Scientist: The target is a bacterial DUF4365 domain-containing protein: MGTLNEGSLHAALKEHYAQPGDDFEVPLDGFVIDIMRDRSGPAELLIEIQTSSFASMGSKLDRVLESHRVLLVHPIAVITVLERDGKRRKSPKRGSLLSIFDELVSMPTLLDHPNLTLDVVLVNATKRQEHDAKVRRGRGGWRTVDRRLDDIVETRRFGGVDDLASLLPAKLPAQFTTKDLADAMACRRDVAQQIAYCFRAAAIFDQIDRTRAGIIYRRTD

The starting nanobody, numbered sequentially along its chain, is: QVQLVESGGGVVQPGRSLRLSCAASGFSSSSGRMGWYRQAPGKQRELVASILLRTGRTNYADSVKGRFTISRDNSKNTMYLQMNSLKPEDTAVYYCAREKGFGVGPDEGNFYWGQGTQVTVSS

Predicted complex (target, then binder):
């Protein structure tokens, strides 16, 4: 099911989402869509597997979303195994559902679109790495050459901005700062700042004051 | 081609009302963020109010809460700003803005902008 030069994680997720009768790799409006379901029918659905950053998609989905329903699928690795020269070790890096806000900061009103649904797929993955002397990142020249899907841990579907708001815990005070948000969501304050930025832009939060301690927010629902 | 055309500005006395309109064309999406920004002479452009077109959710600057109301009519591709109890401090050029979709093209900002309409509140 994968194409030439398609990464293993992308191919595995494409296979996971595929159903009998689907069309694959469909040219549309100058783009190639991973999966088209029920083509030209009333239940038509485009499924796009985005394993890299949302910013790299450019404006392609804007045009498609005007006339097509799209399910955007994005994996976030909870556990990552590094594989170098046949040896495997667990990466200390851990993703979570809240890692989606790394992507949403560049397009915080994405889920306001009526034709867009987002699946965040929490996965365990293996990065296969090879030495490349031209690469200066990380541990001196190791390049990721592929990512494989090891396991799907959980899938969380967001059909609108209200679904994002469901991530907020009940214990969040009626008025709060980003420190209060970080405490309530059990995350670092910089993550809470991303969340507050996105939720402010998506009108899930309202700014009600600004003090020496920072901006005071309230939920709008 | 995306166009945003503001109208409804003018000169009014303190305490009176104005209604601004922004006609949008060149896109058919009923979603995303639109808003009104204003810029007084010598000041930076600031958000006045914003609205999500799909849900109708709104945000307001503290200085206008309770006095200004943003709304939209998706069937006419038009956004409005009802400005009540106007104060001299509200004097500015008011700009309609529309958030660019997902695109991360050459950096010209995250918004399409209208040409602006002058609002002057003075006795």

Colleague: All structures and outcomes here are inferred from a predictive model, not measured.

Scientist: What does S31Y do in the binder's CDR1?

Colleague: It ranks about level with the start, which remains the current lead. Serine rests against target H113, and the larger tyrosine also reaches P114 in the same loop. However, binder S28 loses its hydrogen bond to target E66, so gain and loss may cancel.

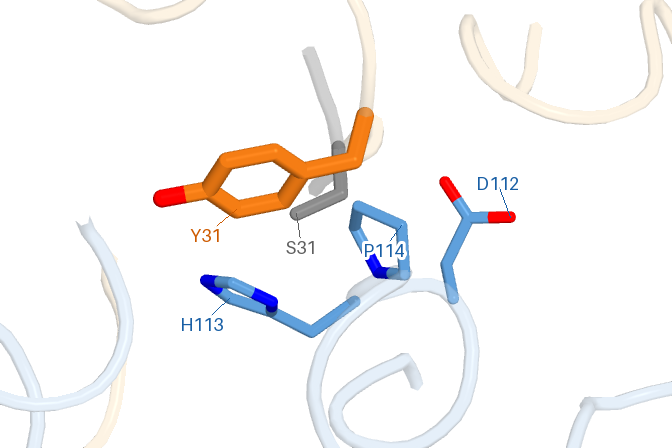
S31Y beside target D112, H113 and P114, with the old side chain gray, the new one orange and target residues blue. Only one of the repeated predictions is pictured each time, with dashes for its possible hydrogen bonds; a bond that most other predictions lack is treated as absent in the text.

Scientist: And E99D, in CDR3?

Colleague: It underperforms in silico, so E99 stays. Glutamate touches target T109 and hydrogen-bonds to it. Aspartate keeps the charge but is one carbon shorter and may not reach. That is only an inference, because the model cannot place this variant reliably.

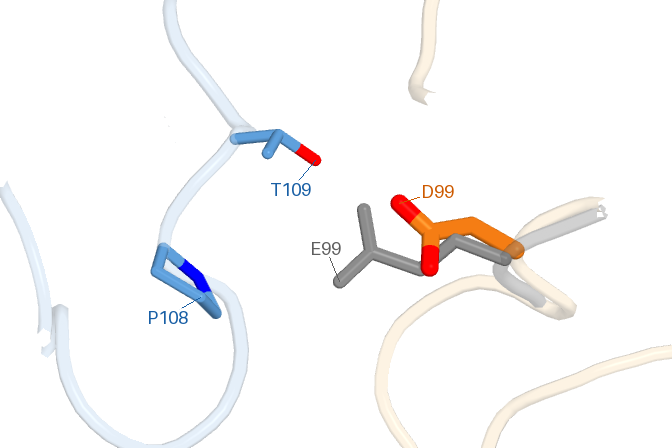
E99D laid onto the earlier design's pose, with target P108 and T109.

Scientist: How does V104W fare in the same loop?

Colleague: Predicted affinity is essentially unchanged, and valine stays. Valine only grazes target A55, whereas tryptophan lies against target G58 and M107, hydrogen-bonds to D62 and pairs backbones with S106. Elsewhere, binder F102 trades its backbone bond to target D62 for bonds to T109, and binder N59 and K65 each lose a contact. The interface seems rearranged without net benefit.

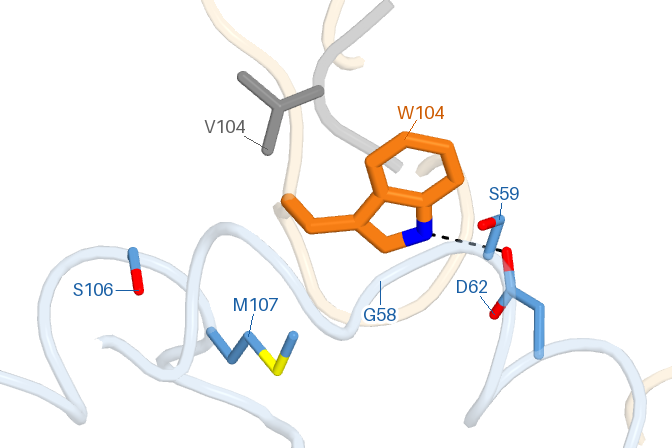
V104W with the old binder laid onto the new pose, showing target G58, S59, D62, S106 and M107.

Scientist: What about R54I+R57L in CDR2?

Colleague: That variant is less likely to bind, by the model, and is set aside. In the current lead, R54 lies along target D112 and P114, its backbone bonding to D112. Binder R57 forms a salt bridge with target D162 and hydrogen-bonds to T220 and the A203 backbone. Leucine cannot supply those polar links, a plausible cost, but the new pose is uncertain and either substitution could be responsible.

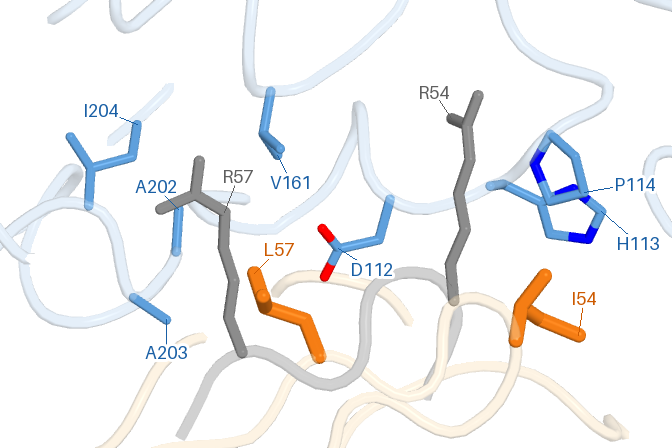
R54I+R57L with target D112, H113, P114, V161, A202, A203 and I204.

Scientist: How does S31T+G101I compare?

Colleague: It ranks lower, so the start is still the current lead. Binder S31 contacts target H113, while binder G101 skims target D62. Isoleucine might crowd that helix or restrict a bend that glycine allows, but there is no dependable pose, and its effect cannot be separated from threonine's.

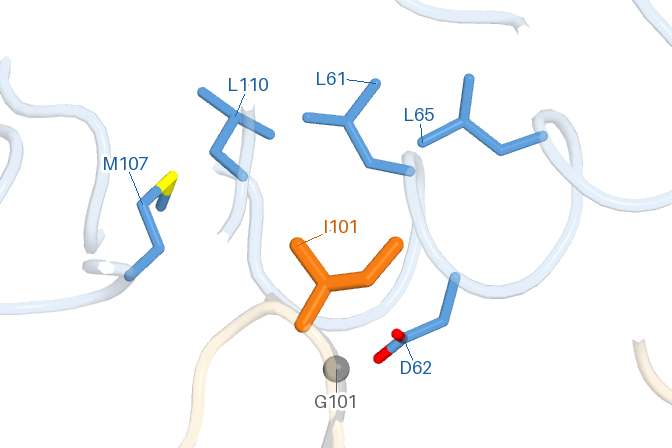
G101I with target L61, D62, L65, M107 and L110.

Scientist: What happens with T55S+N59Q in CDR2?

Colleague: This is expected to be a stronger binder and becomes the current lead. Where T55 only brushes target D112 and V161, S55 hydrogen-bonds to D112 through both backbone and side chain. Binder Q59, one carbon longer than asparagine, keeps the bond to the target's R200 backbone and adds one to that of F205. Meanwhile, binder F102 shifts its backbone bonding from target D62 to T109, and binder K65 loses its bond to target Q207. The added CDR2 bonds may explain the gain, though neither substitution is tested alone.

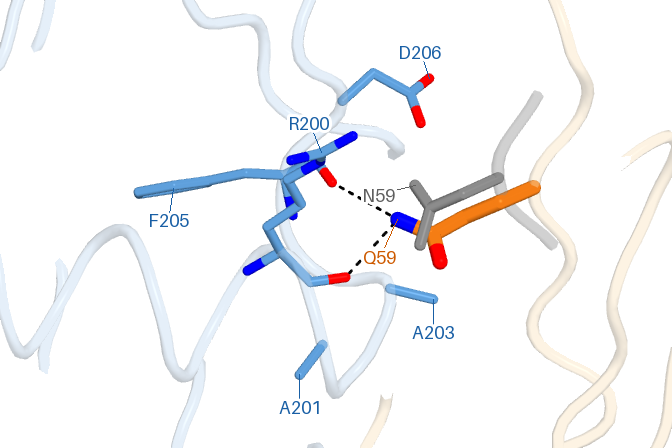
N59Q with target R200, A201, A203, F205 and D206.

Scientist: On that background, what does S31F do?

Colleague: The ranking hardly moves, and serine is retained. Phenylalanine covers target H113 and P114 but gives up serine's hydrogen bond to H113. Binder R33 and L52 gain contacts with target A201 and A203, respectively, while the bond from binder S28 to target E66 disappears. As with tyrosine, a ring here looks like an even trade.

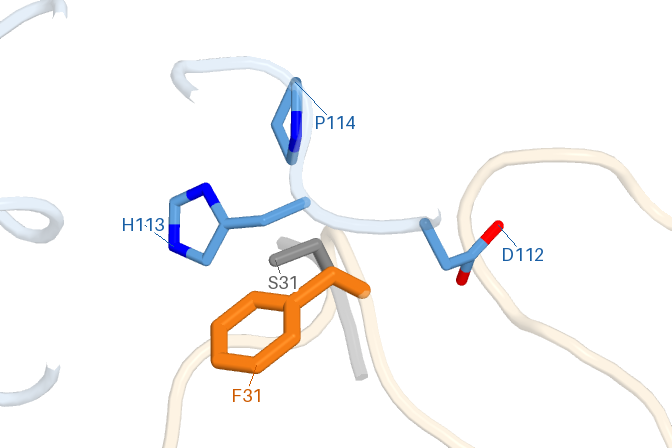
S31F with target D112, H113 and P114.

Scientist: And the trial of S29R+F102H, spanning CDR1 and CDR3?

Colleague: The pair is expected to reduce affinity and is dropped. Binder F102 nestles among target L61, L65, M107 and L110, a hydrophobic patch, whereas the more polar histidine makes only a hydrogen bond to target D62. Binder S29 scarcely meets target H113, and arginine finds no lasting partner. The salt bridge from binder K65 to target D206 also goes. Lost hydrophobic packing is the likeliest cause, although the trial doesn't isolate it.

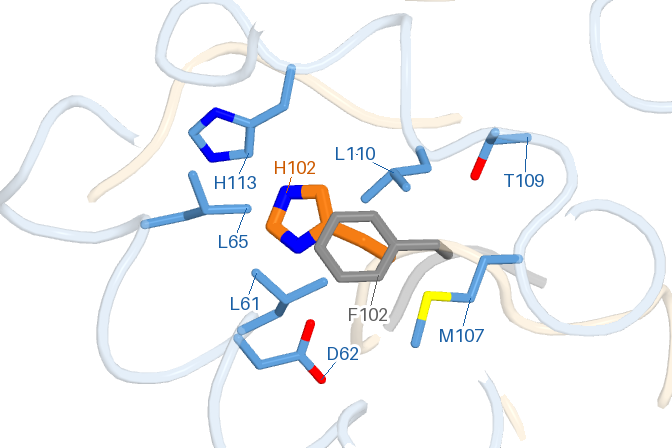
F102H with target L61, D62, L65, M107, T109, L110 and H113.

Scientist: Where does Q59E+G103T land?

Colleague: It ranks far lower, and neither substitution is kept. Binder Q59 can donate hydrogen bonds to the target backbone at R200 and F205. Glutamate cannot, and it would bring negative charge near target D206. In CDR3, G103 lightly touches target P108 and T109, where threonine may not fit. Both explanations are tentative, since the variant has no well-defined placement.

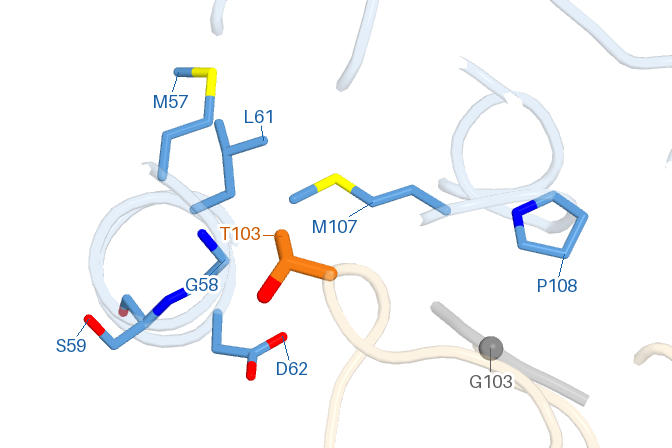
G103T laid onto the earlier design's pose, with target residues including G58, L61, D62, M107 and P108.

Scientist: What about R33I+Q59D?

Colleague: It is expected to be a much weaker binder, so the current lead stands. In CDR1, R33 hydrogen-bonds to the target's A201 backbone, which an isoleucine side chain cannot do. Aspartate, like glutamate, lacks the donor group of Q59. The pose is again unresolved, but two large drops involving an acid at binder position 59 suggest that it suits this site poorly.

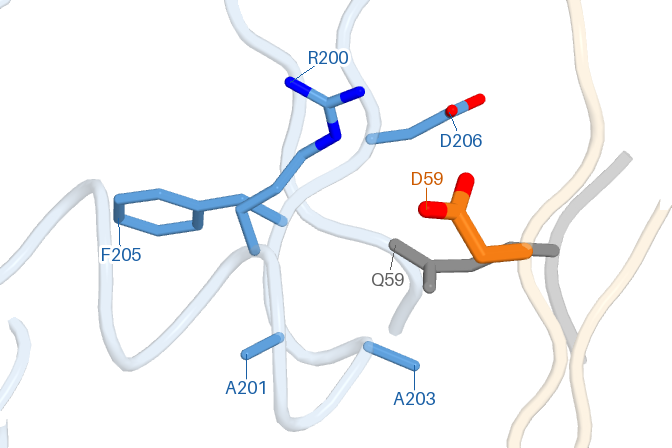
Q59D with target R200, A201, A203, F205 and D206.

Scientist: What does R54G do by itself?

Colleague: It outperforms the current lead in silico and takes its place. Glycine preserves the backbone hydrogen bond to target D112 while shedding arginine's packing against D112 and P114. No new contact explains the gain; perhaps glycine lets CDR2 turn more easily. It also suggests that simply losing this arginine is not what hurts R54I+R57L.

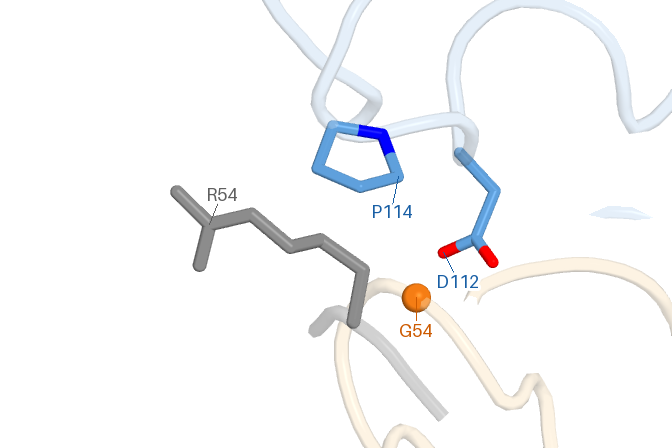
R54G with target D112 and P114.

Scientist: How about R33L+G105P?

Colleague: This variant is more likely to bind, by the model, and both substitutions carry forward. Leucine loses arginine's bond to target A201 and only skirts A201 and T109. In CDR3, glycine grazes target Y197, and proline adds faint contact with target V105 and S106. Elsewhere, binder E99 regains its hydrogen bond and packing with target T109, and binder F102 its backbone bond to target D62. Proline may steady the loop, or leucine may leave E99 freer, but their contributions cannot be separated.

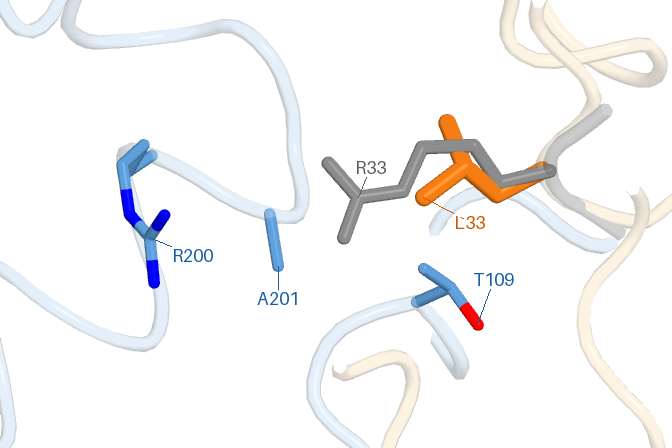
R33L with target T109, R200 and A201.

Scientist: What comes of S28T+E99K?

Colleague: It underperforms in silico and is not adopted. Either residue at binder position 28 hardly touches target E66. Lysine at 99 reverses the charge and loses glutamate's hold on target T109. Binder R57 and F102 pick up contacts with target T220 and T109, respectively, but F102 leaves target L61. Framework salt bridges also vanish, from binder D62 to target R218 and from binder K65 to target D206. Together with E99D, this suggests that both length and charge matter at 99.

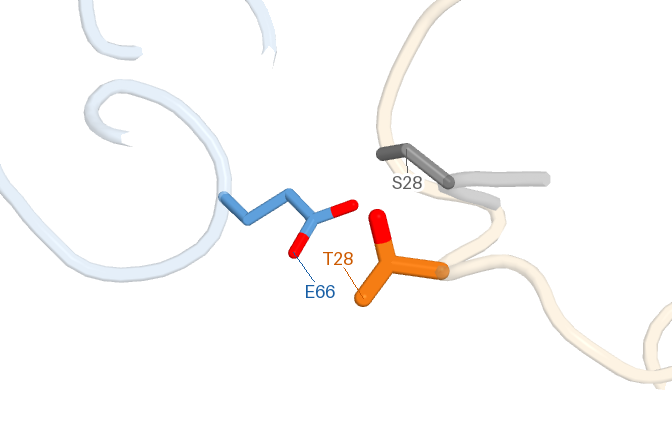
S28T with target E66.

Scientist: And F102Y?

Colleague: It ranks about the same, so phenylalanine stays. Tyrosine keeps the contacts with target L61, D62, L65, M107, L110 and H113, along with the backbone bond to D62, and also reaches G58. The patch appears to accept the extra hydroxyl without rewarding it.

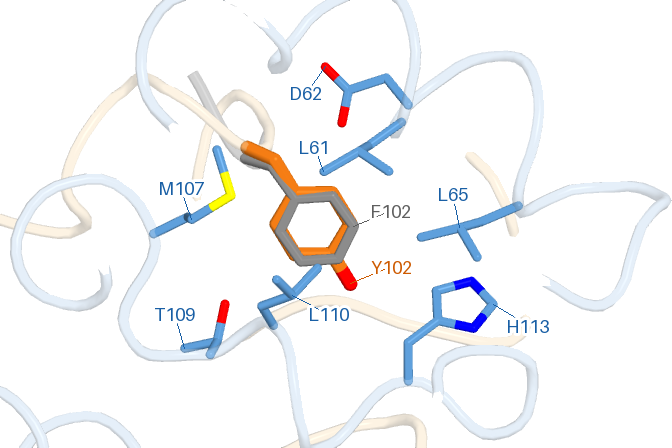
F102Y with target L61, D62, L65, M107, T109, L110 and H113.

Scientist: Which design is best overall?

Colleague: The one carrying R33L+R54G+T55S+N59Q+G105P, which ranks far higher than the start and has a confidently predicted interface: QVQLVESGGGVVQPGRSLRLSCAASGFSSSSGLMGWYRQAPGKQRELVASILLGSGRTQYADSVKGRFTISRDNSKNTMYLQMNSLKPEDTAVYYCAREKGFGVPPDEGNFYWGQGTQVTVSS

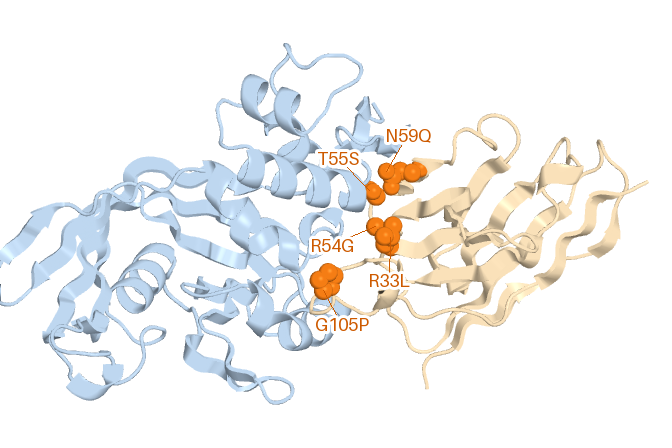
The whole final complex, with the target pale blue, the binder pale orange and side chains that differ from the start as orange spheres.

Scientist: So what does this target want from a binder?

Colleague: In CDR3, the predictions favor phenylalanine or tyrosine at 102 for the hydrophobic patch around target L61, L65, M107 and L110, and glutamate at 99 to reach target T109. In CDR2, they favor glycine at 54 and serine at 55 bonding to target D112, arginine at 57 pairing with target D162, and glutamine at 59 bonding to the target backbone at R200 and F205. Binder S55 and Q59 are supported only as a pair, as are L33 and P105. Serine suffices at 31, and the binder's framework D62 and K65 add salt bridges.

Aromatic bulk at binder positions 31 or 104 brings no predicted gain. The predictions argue against aspartate at 99 and, less certainly because these come in paired trials, against acids at 59, lysine at 99, histidine at 102, aliphatic residues at 54 and 57, and branched residues in place of G101 or G103.